# Side-chain swaps in a nanobody against the cation-independent mannose-6-phosphate receptor

A surface of strands and loops that mixes acidic, basic and hydrophobic side chains poses a chemical problem: a binder must cover the nonpolar groups without leaving buried charges unpaired. Here that surface belonged to an MRH domain of the human cation-independent mannose-6-phosphate receptor, and the binder was a 119-residue nanobody.

Target sequence: ELCSYTWEAVDTKNNVLYKINICGSVDIVQCGPSSAVCMHDLKTRTYHSVGDSVLRSATRSLLEFNTTVSCDQQGTNHRVQSSIAFLCGKTLGTPEFVTATECVHYFEWRTTAACKK

Starting nanobody: EVQLVESGGGVVQPGGSLRLSCAASGSILGFMNLYWYRQAAGIERELIATITFRNNAVYVDSVKGRFTISRDNSENTMYLQMNSLRAEDTGLYYCAARRPRSPSDEYYWGQGTLVTVSS

Folding the sequences together gives this model.
């Protein structure tokens, strides 16, 4: 059910619009052909993939999407990635932006799809 | 389906204000993400502001602090309050709407309202 859609989330502090497709890719050329989490930075008017469609890891409650993009930190190689935590909820819900570090973009999604059967 | 009609465009002097409205027919805007786009002559239509169905708003830098997007779900209408207008703000302003869970980037568009900022 969640796989049939491209979803949107916003970071109001940093003026960022995210498009998210957890089972495929978003159709935004500027984020590349295989982006699961596409960041539209309205401050700079640029697009960046912050999660590629190939999963880094997946559990029932957590999806992690990696990229090949380095985030430059002193002494340590890191890659830009996104993490979506799924929580049991009363409706289908939408993903909500939580926070971002230099390298990782975090979302929560309260959804009936995350509830035990 | 949703039809969108913009109004409130006109001619205004630099530094002035205008309030654009986007009225929807039929469906409730309260379940949709809403957008204002702007198109200047010879330039592609560009997103300038968006407000989610949960009332979280983001803006491009060139309008942040001067423009405010809002919605009134009881009137099925979205607004763009434009203050401190500049000549660069001249263009055709479009409202758009999208369901927050859409199978693709399927948008409903208005026909546009013209804003001219000139002395």
């Amino acid at each position: 059910e969640l796989c049939s859609y491209t979803w949107e989330a916003v970071d109001t502090k940093n003026n960022v619009l995210y498009k998210i497709n957890i089972c495929g890719s978003v159709d935004i050329v500027q984020c590349g052909p295989s982006s699961a989490v596409c960041m539209h930075d309205l401050k700079t008017r640029t697009y960046h993939s912050v999660g590629d469609s190939v999963l880094r890891s997946a559990t029932r409650s957590l999806l992690e999407f990696n990229t090949t993009v380095s985030c430059d930190q002193q002494g340590t190689n890191h890659r830009v990635q996104s993490s979506i935590a799924f929580l049991c909820g009363k409706t289908l819900g939408t993903p909500e932006f939580v926070t971002a570090t230099e390298c990782v973009h975090y979302f929560e999604w309260r959804t009936t799809a995350a509830c035990k059967k | 389906e949703v039809q969108l009609v913009e109004s409130g465009g006109g001619v205004v002097q630099p530094g002035g204000s205008l309030r654009l409205s986007c009225a929807a027919s039929g469906s409730i805007l309260g379940f949709m993400n809403l957008y204002w786009y702007r198109q200047a002559a010879g330039i592609e239509r560009e997103l300038i502001a968006t407000i989610t169905f949960r009332n979280n708003a983001v803006y491009v830098d060139s309008v942040k602090g001067r423009f405010t997007i809002s919605r009134d779900n009881s009137e099925n209408t979205m607004y763009l309050q434009m203050n401190s207008l500049r000549a660069e703000d001249t263009g055709l302003y479009y409202c758009a709407a999208r369901r927050p869970r859409s199978p693709s980037d399927e948008y409903y568009w208005g026909q546009g309202t013209l804003v001219t900022v000139s002395s």

Numbering ran sequentially along each chain, without an antibody scheme. All structures and binding effects were computed and would need confirmation by experiment.

## S to T at position 104

Binder S104 lay in CDR3, the third binding loop, and its contacts were unknown because the starting design could not be placed reliably. Predicted engagement improved slightly, and this mutant became the best design so far. T104 made no steady target contact, so contacts did not explain the gain.

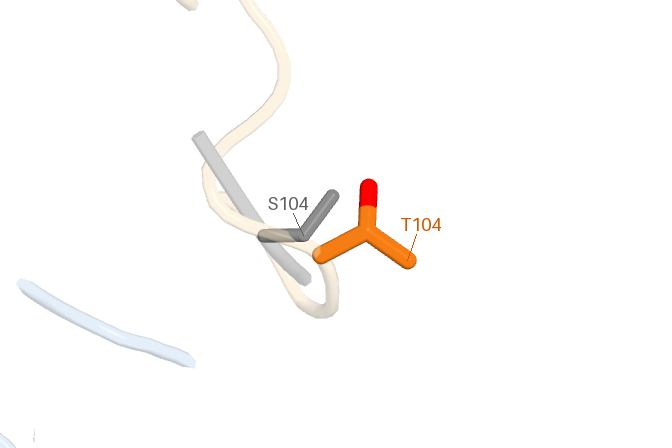
S to T at position 104, with the old side chain gray and the new one orange; target residues, blue in close-ups, were too distant to draw. These views use one predicted model apiece and draw its polar contacts as dashes; some don't hold up in repeat predictions, and the text doesn't count them.

## R to W at position 101 and Y to D at position 107

In CDR3, R101 packed against target Y5, W7 and L92, while Y107 hydrogen-bonded to target K19. Against the best design so far, the mutant was predicted to be worse and was dropped. No reliable binding geometry emerged, and either the bulky indole or the added acid could have been responsible.

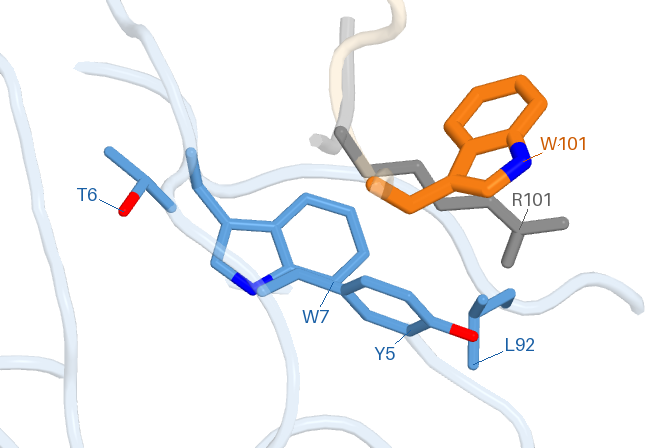
R to W at position 101, with target Y5, T6, W7 and L92.

## R to Y at position 99

R99 in CDR3 had no stable target partner. With tyrosine there, predicted binding persisted about unchanged, and arginine was retained. The mutant's placement was uncertain, but the result suggested that this positive charge contributed little.

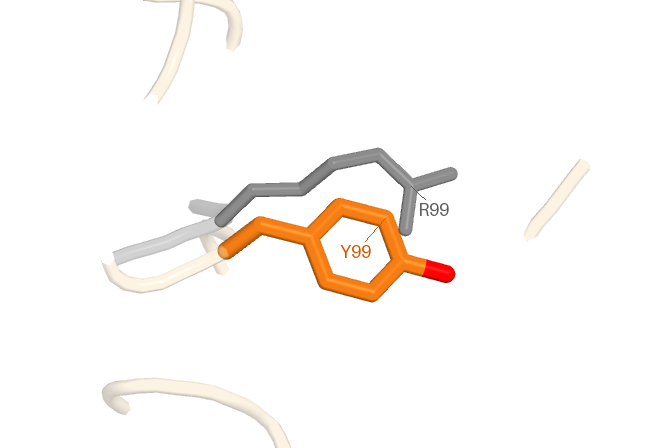
R to Y at position 99, with no target residue close enough to draw.

## S to K at position 102 and Y to E at position 107

In CDR3, S102 grazed target Y5 and T6, and Y107 hydrogen-bonded to target K19. The mutant was the weaker predicted binder and was set aside, its contacts unresolved. Glutamate could in principle pair with target K19, but repulsion from nearby target E8, or crowding by the new lysine, may have prevailed.

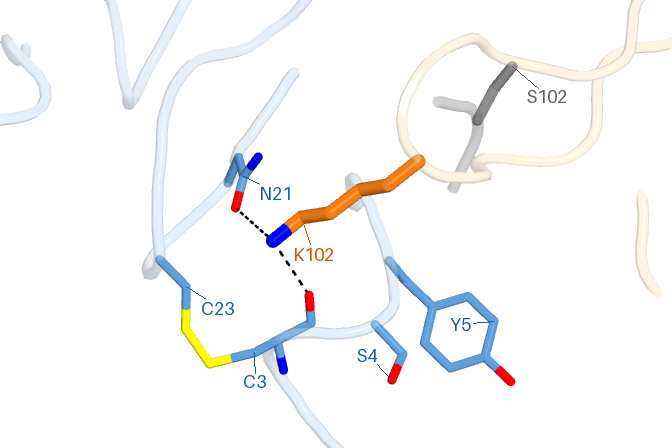
S to K at position 102, with the old binder overlaid on the new pose near target S4, Y5 and N21.

## R to N at position 98

R98 in CDR3 hydrogen-bonded to the target T6 backbone and lay against target E8 in a salt bridge, although close to the like charge of target K19. Modelled binding was weaker than that of the best design so far, so arginine stayed. The complex was poorly defined; short, neutral asparagine probably could replace neither arginine's reach nor its charge.

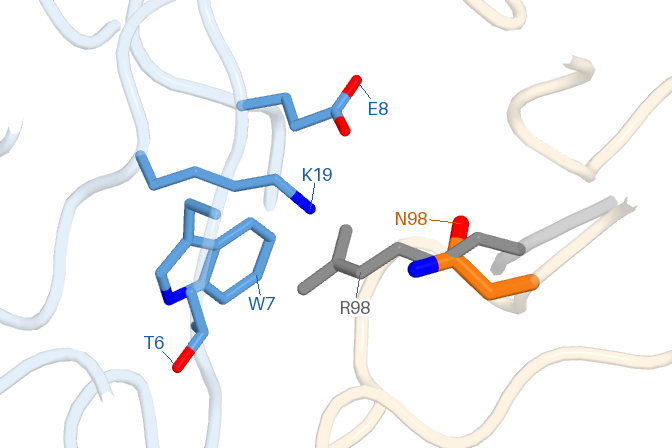
R to N at position 98, with target T6, W7, E8 and K19.

## Y to H at position 35 and V to M at position 58

Y35 in CDR1 touched and hydrogen-bonded to target E8, while V58 in CDR2 rested on target V10, T12, N15 and L42. Following these swaps, the nanobody was expected to bind about as strongly as before, and neither was kept. Contacts could not be assigned, though histidine may have preserved polar bonding and methionine nonpolar packing.

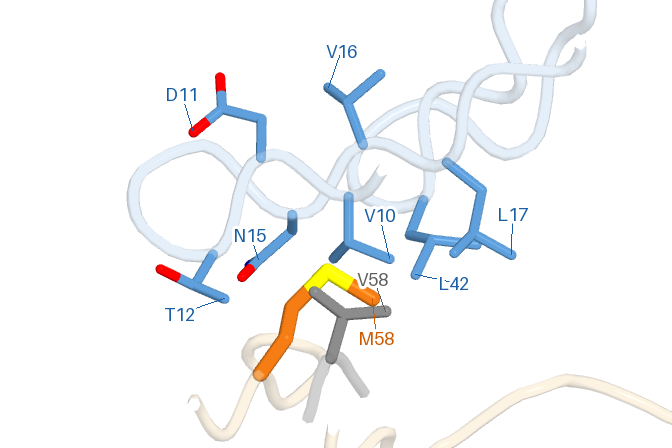
V to M at position 58, with target V10, T12, N15 and L42.

## N to K at position 33 and N to S at position 56

N33 in CDR1 hydrogen-bonded to target E8, and N56 in CDR2 packed against target T12. Predicted engagement was reduced, and both swaps were discarded. No dependable structure resulted. Lysine might have been too long for the site despite complementing the acid, but its effect was not isolated.

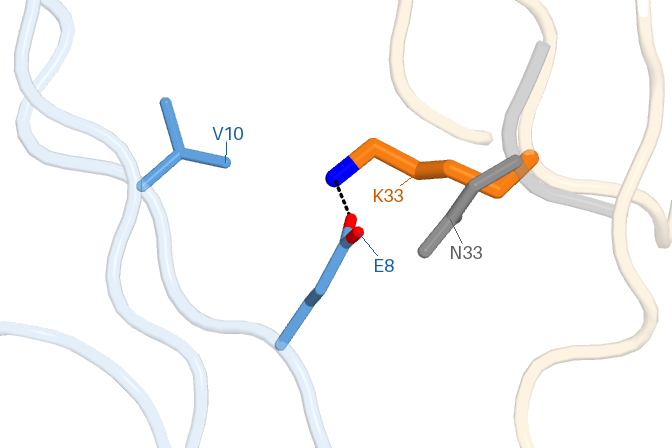
N to K at position 33, with target E8 and V10.

## R to L at position 101 and D to E at position 105

Binder R101 covered target Y5, W7 and L92, while D105 in CDR3 formed a salt bridge with target K19 near the like-charged target E8. This mutant was computed to be worse than the best design so far and was dropped. Its geometry was uncertain, leaving leucine's shorter reach and glutamate's extra length as possible causes.

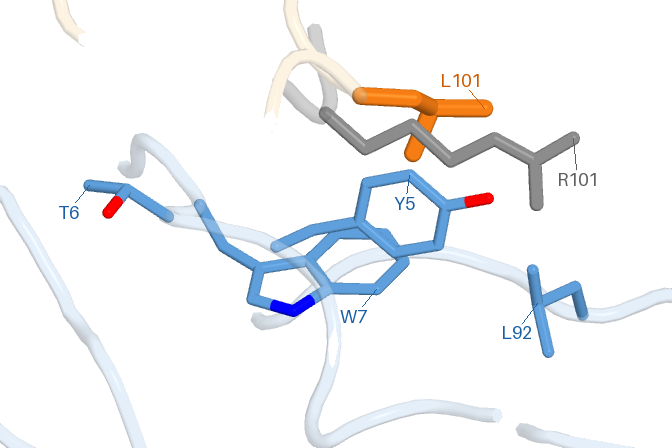
R to L at position 101, with target Y5, T6, W7 and L92.

## N to K at position 33 and R to E at position 98

Binder N33 and R98 both engaged target E8, and R98 also bonded to the target T6 backbone. Predicted binding deteriorated, and neither swap was retained. The mutant could not be placed reliably, but charge reversal at position 98 plausibly turned attraction into repulsion, consistent with the earlier cost of removing that arginine.

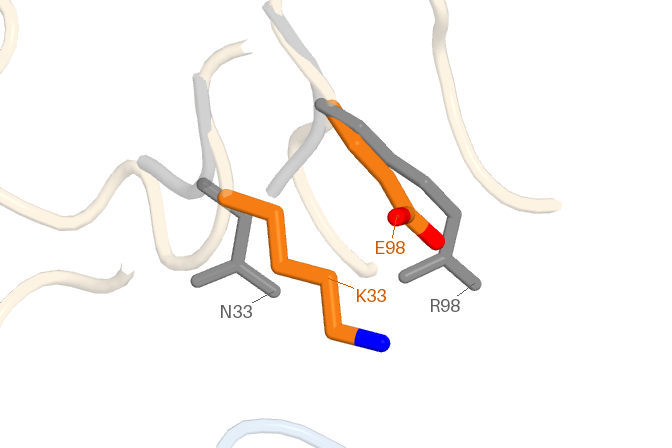
R to E at position 98 and N to K at position 33, with the old binder overlaid on the new pose and no target residue within drawing range.

## V to I at position 58 and Y to P at position 107

Binder V58 contacted target V10, T12, N15 and L42, and binder Y107 bonded to target K19. The mutant was predicted to be neither stronger nor weaker and was not adopted. Its contacts were unresolved. Proline cannot supply tyrosine's hydrogen bond, so that bond was perhaps dispensable, or isoleucine offset its loss.

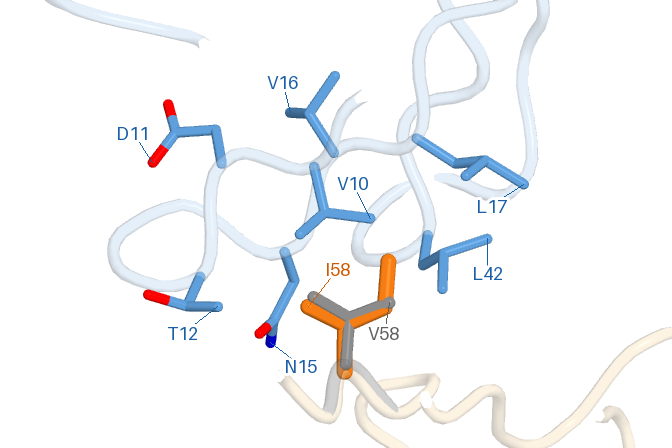
V to I at position 58, with target V10, T12, L17 and L42.

## R to K at position 54 and V to I at position 58

In CDR2, R54 formed a salt bridge with target E96, and V58 sat against target V10, T12, N15 and L42. Modelled binding was slightly stronger than that of the best design so far, and both swaps were carried forward. K54 preserved the bridge, while I58 kept valine's partners and also reached target L17, suggesting that its extra carbon filled the patch better.

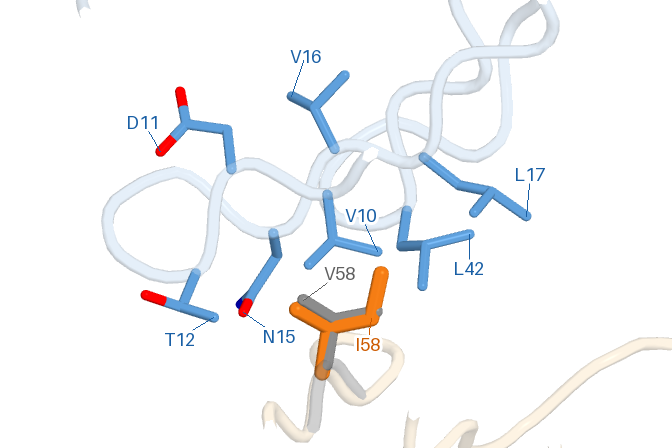
V to I at position 58, with target V10, N15, L17 and L42.

## Y to N at position 59 and R to I at position 101

The backbone of Y59 in CDR2 hydrogen-bonded to target N15, and binder R101 lay across target Y5, W7 and L92. After these swaps, the nanobody was expected to bind more weakly, and neither was kept. No clear pose emerged. Branched isoleucine may have fitted poorly, or removing the tyrosine ring may have unsettled CDR2.

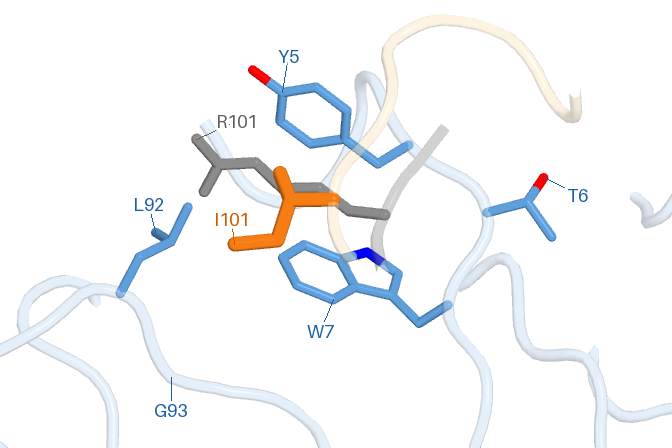
R to I at position 101, with target Y5, W7, L92 and G93.

## I to V at position 58

Binder I58 packed against target V10, T12, N15, L17 and L42. On reversion to valine, predicted engagement was probably reduced, so isoleucine stayed. The new contacts were uncertain, but because binder K54 remained, the comparison tentatively credited the larger side chain at position 58.

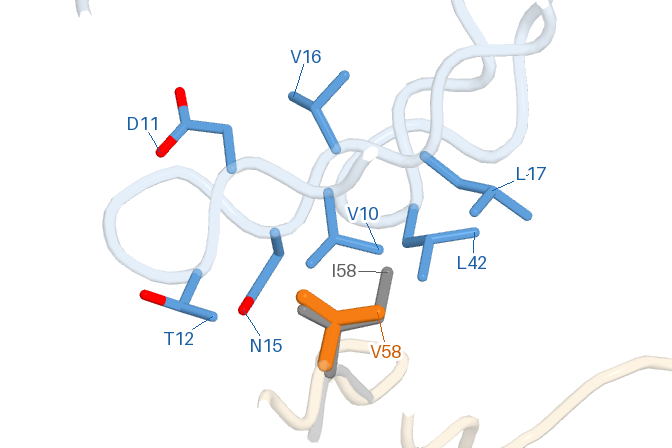
I to V at position 58, with target V10, T12, L17 and L42.

## A to N at position 57

A57 in CDR2 only brushed target T12. The mutant was computed to be about equivalent to the best design so far and was not adopted. N57 made similarly light contact, suggesting a peripheral position. Elsewhere, binder R98 gained packing against target K19, and binder I58 lost it against target V10.

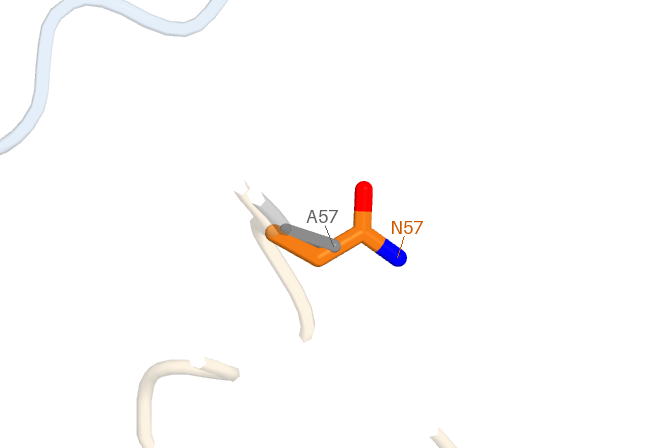
A to N at position 57, with no target residue near enough to draw.

## N to D at position 56 and P to I at position 100

Binder N56 rested on target T12, while P100 in CDR3 skimmed target T6, W7, E8 and T94. Predicted binding improved greatly, and both swaps entered the best design so far.

D56 still packed against target T12, I100 lightly touched target T6, W7 and T94, and binder D105 gained packing against target T6. These modest changes did not explain so large a gain. Removing proline may have let CDR3 settle differently, but the new charge could also have contributed.

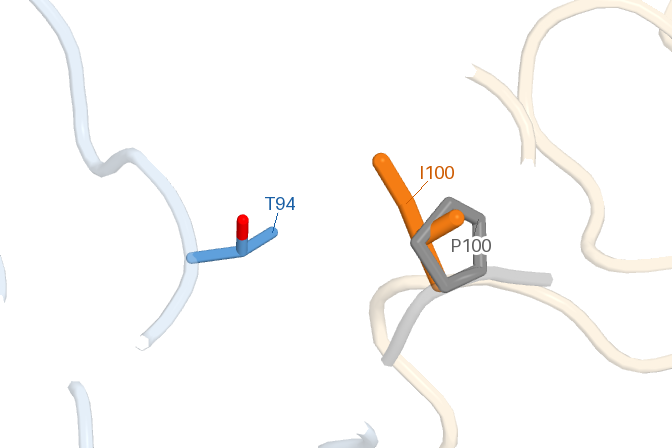
P to I at position 100, with target T94.

## I to V at position 100 and Y to E at position 107

Binder I100 grazed target T6, W7 and T94, while binder Y107 now hydrogen-bonded to target E8 and K19 and packed against the latter. The mutant was by far the weaker predicted binder and was discarded. Its structure was unresolved. An acid near target E8 was again a plausible liability, although shortening residue 100 may also have mattered.

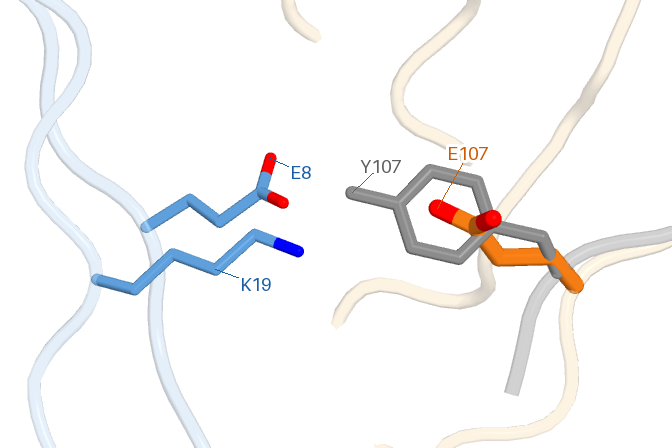
Y to E at position 107, with target E8 and K19.

## D to S at position 105

Binder D105 packed against target T6 and K19, forming a salt bridge with the lysine while lying near target E8. Modelled binding was on par with that of the best design so far, and aspartate stayed.

S105 hydrogen-bonded to target D27 through its backbone and side chain. Binder P103 lost its packing against target Y5 and binder Y107 its bond to target E8, but binder R98 no longer sat near the like charge of target K19. Gains and losses may have cancelled.

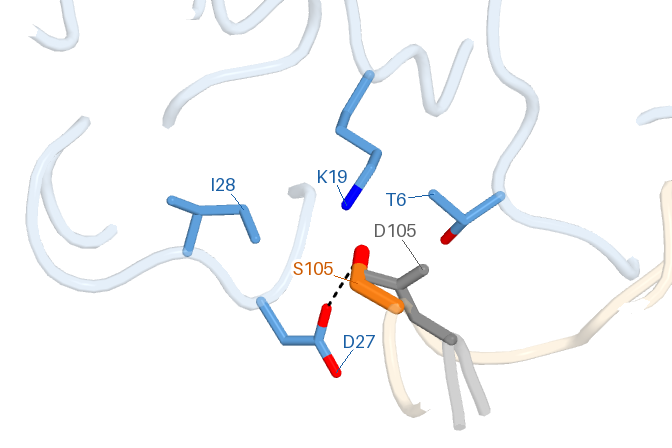
D to S at position 105, with target T6, K19, D27 and I28.

## R to Y at position 101

Binder R101 packed against target Y5, W7 and L92. Following the swap, the nanobody was predicted to bind more strongly, and tyrosine was kept. Y101 touched the same residues, so a neutral phenol ring probably suited this aromatic and aliphatic patch better than arginine did. Tryptophan, leucine and isoleucine had appeared only in weaker double mutants, where either their shape or the accompanying swap could have been at fault.

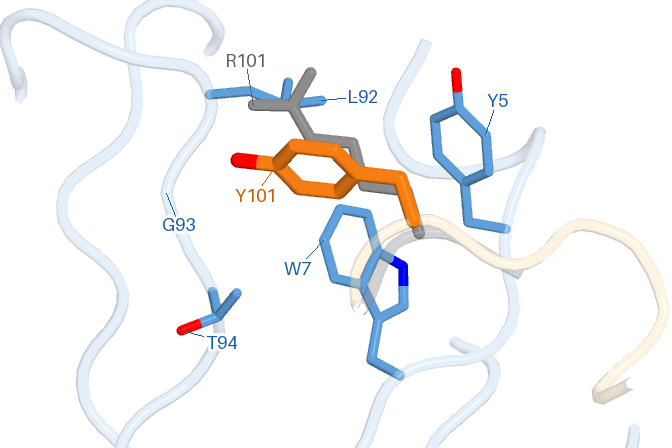
R to Y at position 101, with target Y5, W7, L92 and T94.

## The resulting design and the target's preferences

The overall best design was predicted to bind far better than the start, with a moderately confident interface. Its new residues were K54, D56, I58, I100, Y101 and T104.

Final nanobody: EVQLVESGGGVVQPGGSLRLSCAASGSILGFMNLYWYRQAAGIERELIATITFKNDAIYVDSVKGRFTISRDNSENTMYLQMNSLRAEDTGLYYCAARRIYSPTDEYYWGQGTLVTVSS

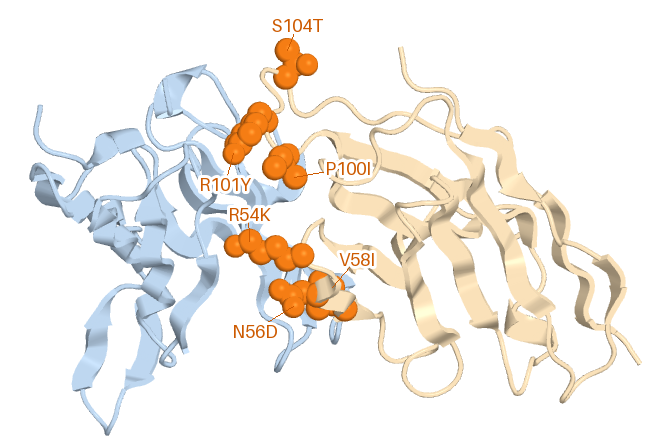
The final complex, with the target pale blue, the binder pale orange and side chains that differ from the start as orange spheres.

The predictions favored a polar center flanked by nonpolar packing. At the center, binder R98 supplied a long, positive side chain for target E8, supported by hydrogen bonds from binder N33, Y35 and Y107. The target patch of Y5, W7 and L92 favored tyrosine at binder position 101, while the patch around target V10, L17 and L42 probably preferred isoleucine to valine at position 58. A basic residue at binder position 54 paired with target E96, and binder D56 and I100 were strongly favored as a pair.

Binder positions 57, 99 and 105 tolerated the single swaps tried. The predictions argued against removing the arginine at position 98 and, less certainly because only double mutants tested them, against an acid at position 107 or lysine at position 33.